The target is a polymerase beta nucleotidyltransferase domain-containing protein from Bacillales.

Target sequence: MKDERREQLLKQLRGIVTDVLDSENVQVYLFGSWARKEEKGSSDIDIAINPGDGEISPKKWLELLEKVEESTIPYNADIVDMKKVNVKLGESIKREGILWKDFKNE

Starting minibinder sequence: MSERTERKIANLVYAILRLSVDDPREREIAAERIIEAIRNGNYGGLFARLYEDARALPDREKGEIMIRLIEYLERLVRQ

Predicted starting complex, target first:
């Protein structure tokens, strides 16, 4: 995949996800093969949400799923809650992930 | 079932149960049962029960959100 097309695609997905989560006090990471620039033509785009001490509301979870499905992005977006992943994956996301959104200031 | 698919199923199950089960410990127990049933292909009646629970919620907005999340879960499981 050419770097310009890759960057435009990731910018589009980042925009959708961060807009839906704008009101939420969460971090958002890109991780996995797309974060490492190792993606193949069929690779899912891996997104992690870190809600810290909180939780992602079911309403926001639904909105994420619907907005991504309604988009023209030709890849599956695999969105996970970091509180529901094993410790090894959680550490890898924090170490290697690309931060798309950070916690809000109070 | 792949780890990726199982994570997606788990996320949906927990989101659904947050709408219908207030106690976090009860929620965890219910989630483990649902995920195990799905993992084993033993989910006859599961979705009918989930939809029934959603329709029984007194908060209609929560019920509508729950139904739509169950629809996503069902599509994922039946792929």
């Amino acid at each position: 995949m050419k770097d310009e097309r890759r960057e435009q695609l990731l910018k589009q997905l980042r925009g959708i996800v961060t807009d839906v989560l704008d009101s939420e006090n969460v971090q958002v990471y890109l991780f996995g093969s797309w974060a490492r620039k190792e993606e193949k033509g069929s690779s899912d785009i891996d997104i992690a949400i870190n809600p810290g001490d909180g939780e992602i509301s079911p309403k926001k979870w639904l909105e994420l799923l619907e907005k991504v499905e309604e988009s023209t992005i030709p890849y599956n977006a695999d969105i996970v809650d970091m509180k529901k992943v094993n410790v090894k994956l959680g550490e890898s996301i924090k170490r290697e992930g690309i931060l798309w959104k950070d916690f809000k200031n109070e | 079932m792949s780890e990726r698919t199982e994570r997606k199923i788990a996320n949906l199950v927990y989101a659904i149960l947050r709408l219908s089960v207030d106690d976090p410990r009860e929620r965890e127990i219910a989630a483990e049962r649902i995920i195990e049933a799905i993992r084993n292909g033993n989910y006859g009646g599961l979705f009918a029960r989930l939809y029934e629970d959603a329709r029984a919620l007194p908060d209609r907005e929560k019920g509508e959100i729950m139904i739509r999340l169950i629809e996503y879960l069902e599509r994922l499981v039946r792929q």

All structures, and the effect of every mutation, were inferred by computation rather than measured.

## Step 1: Positions 12 and 14

Leu12→Met + Tyr14→Leu altered the binder's first helix, where Leu12 grazed the target's Trp61 and Leu65, and Tyr14 lay against its Lys84. Placed in the starting design, the first baseline, the pair shifted predicted binding unfavorably.

Met12 settled against Leu65 and Leu14 kept Lys84, but the binder's Asn11 lost Trp61 and a hydrogen bond to the backbone of the target's Ile79. That indirect loss may have outweighed the new packing.

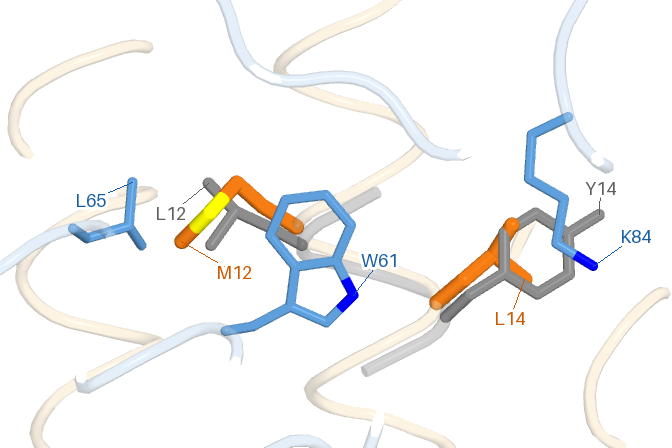
Leu12→Met + Tyr14→Leu beside Trp61, Leu65 and Lys84, with old side chains gray, new ones orange and target residues blue. Only one of the repeated predictions is pictured each time, with dashes for its possible hydrogen bonds; the description keeps to bonds found in a majority of the models.

## Step 2: Position 7

Arg7→Tyr replaced a first-helix residue that touched only the target's Leu89. After this mutation, the predicted affinity was higher, and the variant became the baseline.

Tyr7 spread over the target's Lys84, Val85 and Leu89 and hydrogen-bonded to both the backbone and side chain of Asn86. The binder's Glu3 also bonded to Asn86, while its Arg4 let go of the target's Asp44 and Asp78. Broader coverage of this largely nonpolar patch probably helped.

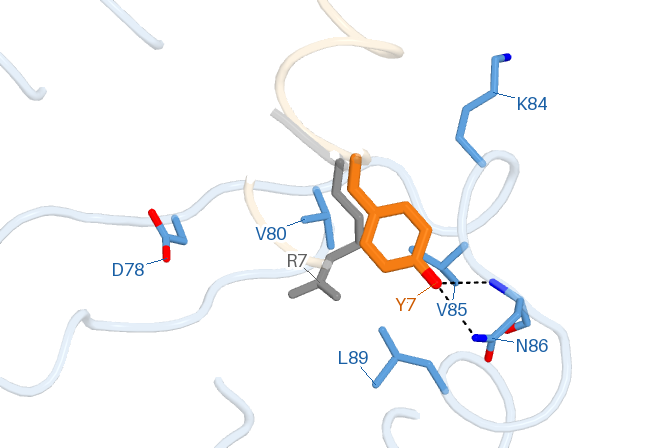
Arg7→Tyr with the target's Lys84, Val85, Asn86 and Leu89.

## Step 3: Positions 19 and 72

Leu19→Ile + Tyr72→Lys involved two binder helices. Leu19, on the first, rested on the target's Pro58. Tyr72, on the fourth, covered the target's Leu62, Leu65, Glu66 and Glu69, hydrogen-bonding to the last. Put simply, the pair was predicted to make the binder stick less tightly.

Ile19 kept Pro58, though the binder's Leu69 lost it. Lys72 formed a salt bridge with Glu69 but no longer packed against it. A flexible chain may have covered this helical surface less well than a ring.

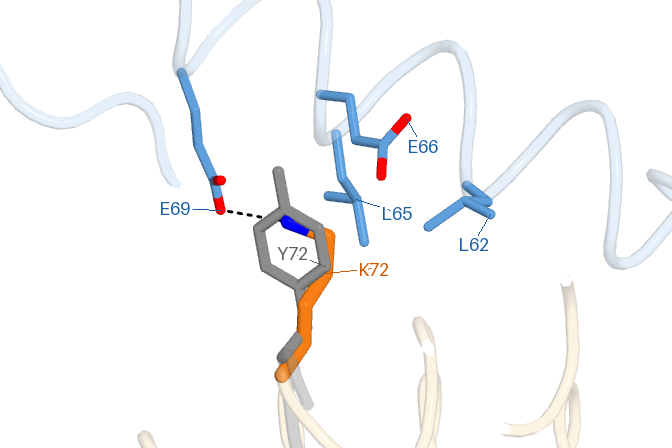
Tyr72→Lys with the target's Leu62, Leu65, Glu66 and Glu69.

## Step 4: Positions 4 and 65

Arg4→Asn + Ile65→Leu came next. Arg4, early in the binder's first helix, touched the target's Phe31 and formed a salt bridge with Asp46, while Ile65, on the fourth, contacted the target's Pro58, Lys59 and Leu62. The computed verdict was a greatly impaired binder.

Asn4 had just a hydrogen bond to Asp46, Leu65 retained only Lys59, and the binder's Tyr7 lost Lys84. Moving the side-chain branch at position 65 may have spoiled a close hydrophobic fit, although that mutation was not isolated.

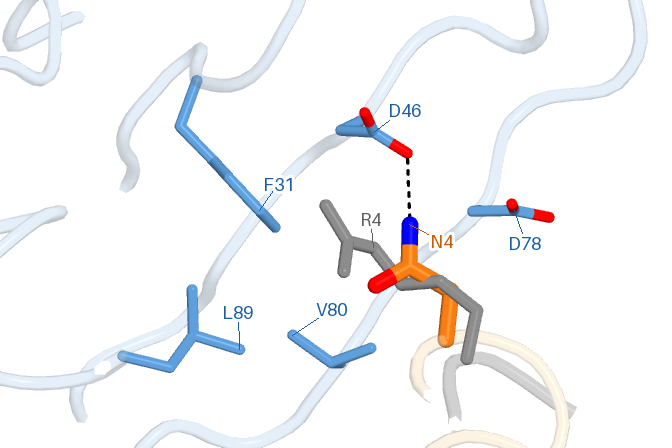
Arg4→Asn with the target's Phe31 and Asp46.

## Step 5: Positions 11 and 61

Asn11→Phe + Glu61→Arg replaced the binder's first-helix Asn11, which lay on the target's Trp61, and its fourth-helix Glu61, which formed a salt bridge with the target's Lys59. With both, the modelled association seemed to deteriorate sharply.

Phe11 still touched only Trp61, and Arg61 put a positive charge beside Lys59. The binder's Tyr7 lost its backbone bond to Asn86, and its Ala15 left Pro58. Charge repulsion was a plausible cause, as was excess bulk at position 11.

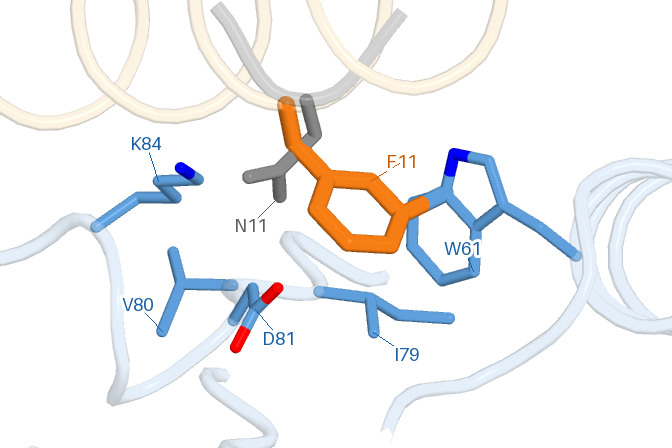
Asn11→Phe with the target's Trp61, Ile79, Val80 and Asp81.

## Step 6: Position 21

Val21→Ile enlarged a binder loop residue that had no stable contact with the target. The binder ended up binding about as well as before in the prediction, and the baseline stood.

Ile21 made no lasting contact either, so its extra carbon presumably had nothing on the target to cover.

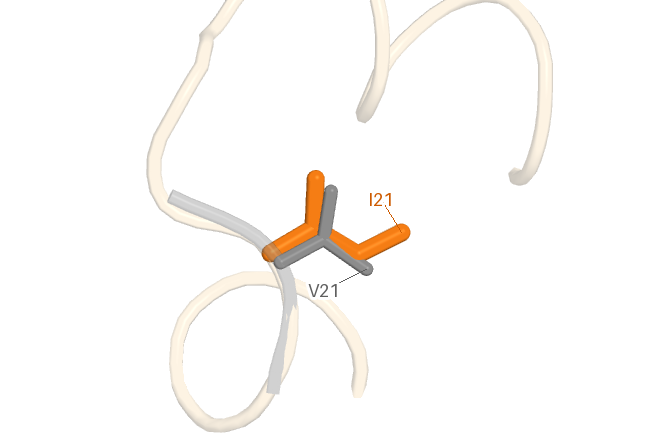
Val21→Ile, with no target residue near enough to be drawn.

## Step 7: Positions 11 and 18

Asn11→Thr + Arg18→His both fell on the binder's first helix. Asn11 touched the target's Trp61. Arg18 lay against the target's Glu55 and Pro58, with a salt bridge to Glu55 and a hydrogen bond to the Ile56 backbone. Placed in the baseline, the pair shifted predicted binding favorably, and both mutations were carried forward.

Thr11 nestled against the target's Trp61, Val80 and Asp81 and hydrogen-bonded to the Asp81 backbone. His18 kept Pro58 and held Glu55 through a hydrogen bond. The binder's Ala15 moved from Pro58 to Trp61, and its Tyr7 traded packing on Lys84 for Asn86. A small hydroxyl-bearing residue probably suited the edge of the target's strand, but neither mutation could be credited alone.

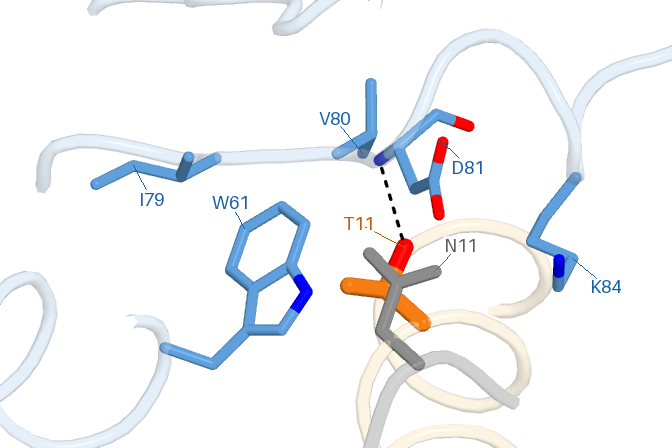
Asn11→Thr with the target's Trp61, Val80 and Asp81.

## Step 8: Position 68

Arg68→Phe replaced a fourth-helix residue that lay on the target's Leu62 and formed a salt bridge with Glu66. After the mutation, the predicted affinity was much lower.

Phe68 kept Leu62 but could not pair with Glu66, and the binder's distant Tyr7 lost its backbone bond to Asn86. Arginine probably suited this spot because it offers both a nonpolar stem for the leucine and a charged tip for the glutamate.

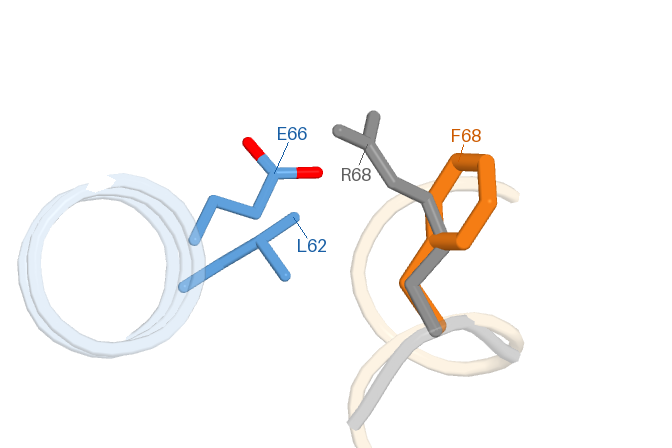
Arg68→Phe with the target's Leu62 and Glu66.

## Step 9: Position 11

Thr11→Ser removed a methyl group from the binder residue that touched the target's Trp61, Val80 and Asp81 and bonded to the Asp81 backbone. In short, the binder was predicted to stick about as tightly as before, and Thr11 stayed.

Ser11 kept Trp61 and the hydrogen bond but gave up the other packing, suggesting that the hydroxyl mattered more than the methyl.

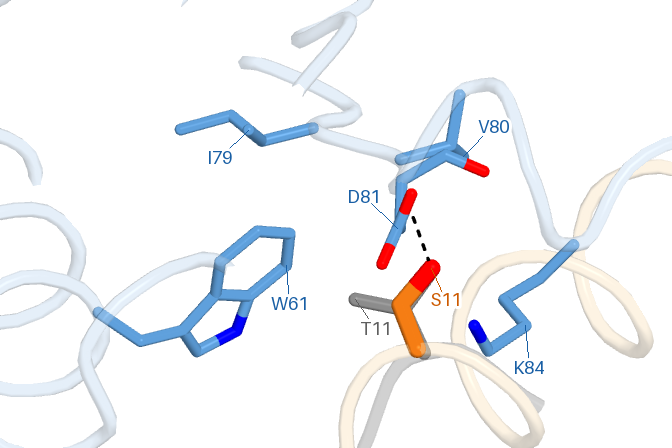
Thr11→Ser with the target's Trp61, Val80 and Asp81.

## Step 10: Positions 8 and 72

In Lys8→His + Tyr72→Phe, the binder's first-helix Lys8 had been salt-bridged to the target's Asp78, and Tyr72 had covered the target's Leu62, Leu65, Glu66 and Glu69. The computed verdict was an equivalent binder, which was not adopted.

His8 hydrogen-bonded to Asp78 and also touched Ile79. Phe72 kept all four neighbors, losing only the hydrogen bond to Glu69. The binder's Thr5 gained a bond to Asp78, while its Arg4 neared the target's like-charged Arg36. The ring at 72 seemed more important than its hydroxyl, though opposing effects could have cancelled.

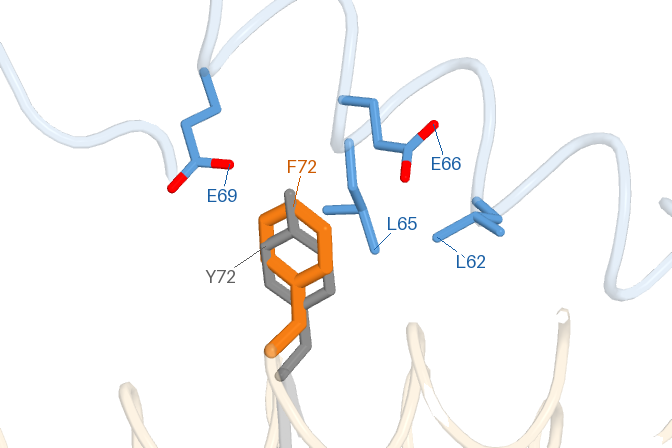
Tyr72→Phe with the target's Leu62, Leu65, Glu66 and Glu69.

## Step 11: Positions 19 and 69

Leu19→Val + Leu69→Met changed two binder leucines that met the target's Pro58, with the fourth-helix Leu69 also touching Leu62. With this pair, the modelled association seemed to deteriorate.

Both replacements kept the same partners, so the contacts did not explain the decline.

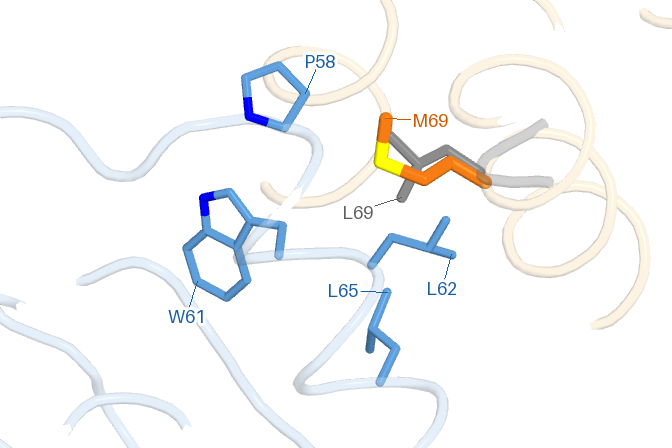
Leu69→Met with the target's Pro58 and Leu62.

## Step 12: Positions 11 and 72

Thr11→Leu + Tyr72→Val replaced the binder's hydrogen-bond partner for the target's Asp81 backbone and its ring over the target's Leu62, Leu65, Glu66 and Glu69. The binder ended up binding far worse in the prediction.

Leu11 packed against the target's Trp61, Ile79, Val80 and Asp81 but had no hydroxyl to offer, and Val72 made no stable contact. The binder's Lys8 also lost Asp78. New contacts elsewhere, including a salt bridge from the binder's Glu28 to the target's Lys84, apparently could not offset losses on both helices.

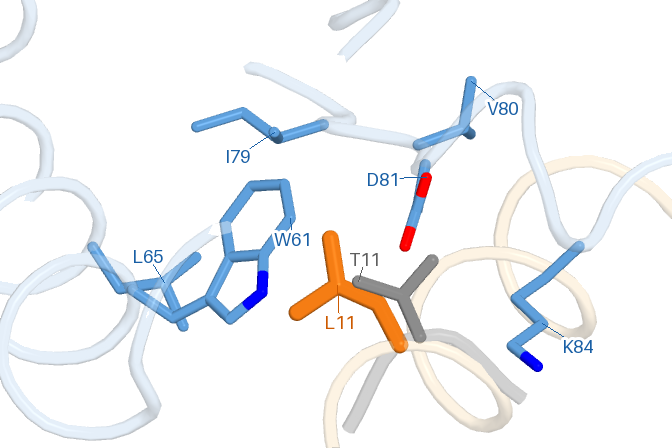
Thr11→Leu with the target's Trp61, Ile79, Val80 and Asp81.

## Step 13: Position 7

Tyr7→Arg restored the binder's original residue in place of a ring that touched the target's Val80, Val85, Asn86 and Leu89 and bonded twice to Asn86. In this baseline, the reversal left predicted binding about where it was, and Tyr7 was retained.

Arg7 now reached the target's Phe31, Val80, Val85 and Leu89 and formed a salt bridge with Asp46, far more than it had managed at the start. The binder's Arg4 left Phe31 and paired with Asp78. Tyrosine's earlier advantage therefore seemed to depend on the surrounding sequence.

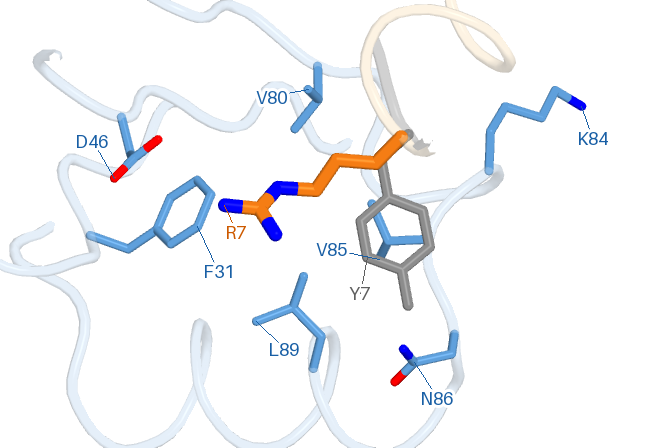
Tyr7→Arg with the target's Phe31, Asp46, Val80, Val85, Asn86 and Leu89.

## Step 14: Position 4

Arg4→Tyr replaced the binder residue that touched the target's Phe31 and paired with Asp46. Afterwards the predicted affinity was about the same, and the baseline was kept.

Tyr4 lay against the target's Phe31, Asp46 and Leu89. The salt bridge disappeared, and the binder's Glu3 and Tyr7 each lost a hydrogen bond to Asn86. Added packing may have balanced these losses, or the bonds may have contributed little.

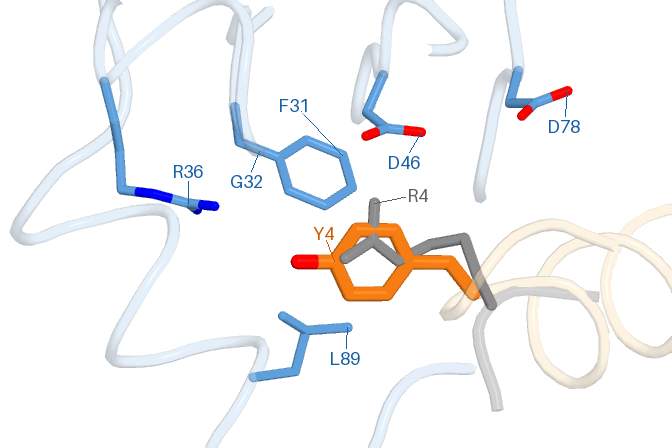
Arg4→Tyr with the target's Phe31, Asp46 and Leu89.

## Step 15: Positions 12 and 69

In Leu12→Trp + Leu69→Ile, the binder's Leu12 had only brushed the target's Leu65, while its Leu69 had rested on Pro58 and Leu62. Put simply, the pair was expected to make the binder stick less tightly.

Trp12 reached the target's Trp61 and Leu65, and Ile69 kept both partners. However, the binder's Ala15 lost Trp61, and its Tyr7 lost Val80 and the Asn86 backbone bond. The large ring may have nudged the first helix aside, though Ile69 could also have been responsible.

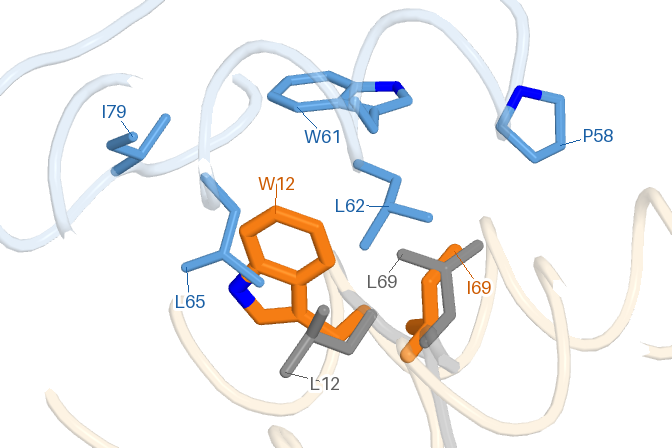
Leu12→Trp + Leu69→Ile with the target's Pro58, Trp61, Leu62 and Leu65.

## Step 16: Position 7

Tyr7→Phe removed the hydroxyl from the binder ring that touched the target's Val80, Val85, Asn86 and Leu89 and hydrogen-bonded to Asn86. The computed verdict was an equivalent binder, so tyrosine stayed.

Phe7 lost both hydrogen bonds and Val80 but kept its other neighbors. Covering Val85 and Leu89 thus appeared more important than bonding to Asn86.

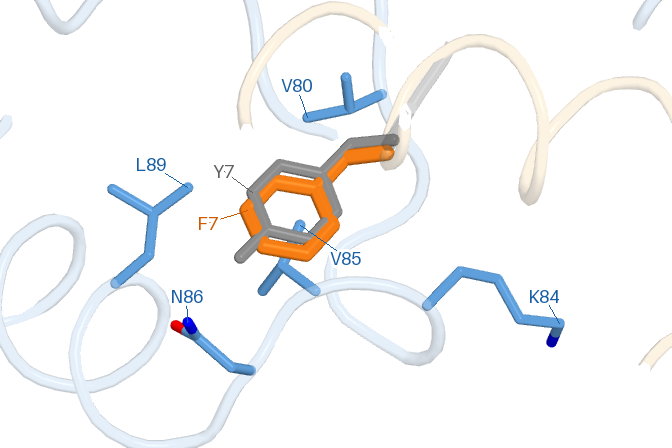
Tyr7→Phe with the target's Val80, Val85, Asn86 and Leu89.

## Step 17: Position 19

Leu19→Ile, now tried alone, reshaped the binder side chain resting on the target's Pro58. With it, the modelled association seemed to hold, and the baseline was unchanged.

Ile19 kept that contact. This pointed to Tyr72→Lys as the likelier cause of the decline in step 3, although the baseline had since changed.

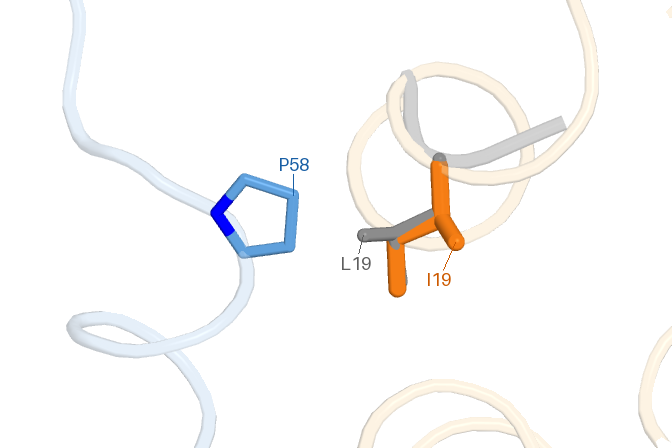
Leu19→Ile with the target's Pro58.

## Step 18: Position 4

Arg4→Gln removed the charge from the binder residue that met the target's Phe31 and Asp46. The binder ended up with much the same predicted binding, and Arg4 remained.

Gln4 only skimmed those two residues, so the salt bridge appeared dispensable. That strengthened the suspicion that Ile65→Leu had caused the large drop in step 4.

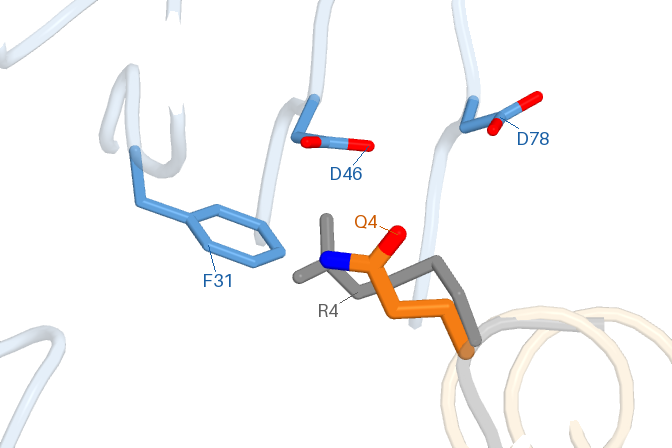
Arg4→Gln with the target's Phe31 and Asp46.

## Step 19: Positions 4 and 72

Arg4→Phe + Tyr72→Met replaced the binder's contact with the target's Phe31 and Asp46, along with its ring over Leu62, Leu65, Glu66 and Glu69. Placed in the baseline, the pair shifted predicted binding very unfavorably.

Phe4 touched the target's Phe31 and Leu89, Met72 lost all contact with Glu69, and the binder's Tyr7 lost its backbone bond to Asn86. Since position 4 had tolerated tyrosine and glutamine, losing the ring at 72 was the more probable cause.

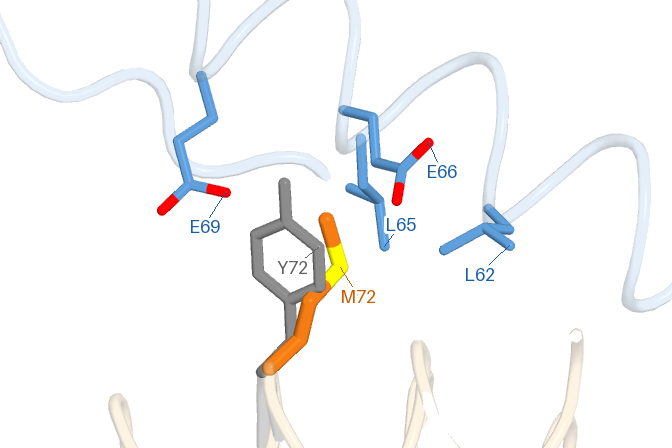
Tyr72→Met with the target's Leu62, Leu65, Glu66 and Glu69.

## What the predictions favored

The best design was the baseline from step 7, carrying Arg7→Tyr + Asn11→Thr + Arg18→His. It had a confidently modelled interface and far better predicted binding than the start.

Final sequence: MSERTEYKIATLVYAILHLSVDDPREREIAAERIIEAIRNGNYGGLFARLYEDARALPDREKGEIMIRLIEYLERLVRQ

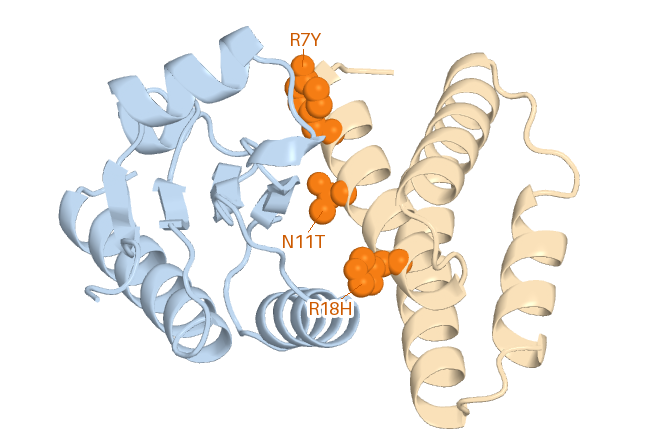
The final complex, with the target pale blue, the binder pale orange and side chains that differ from the start as orange spheres.

On the binder's first helix, the predictions favored a long or aromatic side chain at 7 covering the target's Val85 and Leu89, and threonine or serine at 11 bonding to the Asp81 backbone beside Trp61. His18 suited the target's Glu55 and Pro58, though it was never tested alone. Position 19 accepted leucine or isoleucine, and position 4 was permissive.

On the fourth helix, they most clearly favored Arg68, spanning the target's Leu62 and Glu66. Evidence from paired mutations also supported an aromatic ring at 72 over the target's Leu62, Leu65, Glu66 and Glu69, the binder's Ile65 and Leu69 against Pro58 and Leu62, and its Glu61 opposite Lys59.

The predictions argued against losing the charge at binder position 68 and, more tentatively, against bulky hydrophobic residues at 11, methionine or tryptophan at 12, a positive charge at 61, and non-aromatic residues at 72.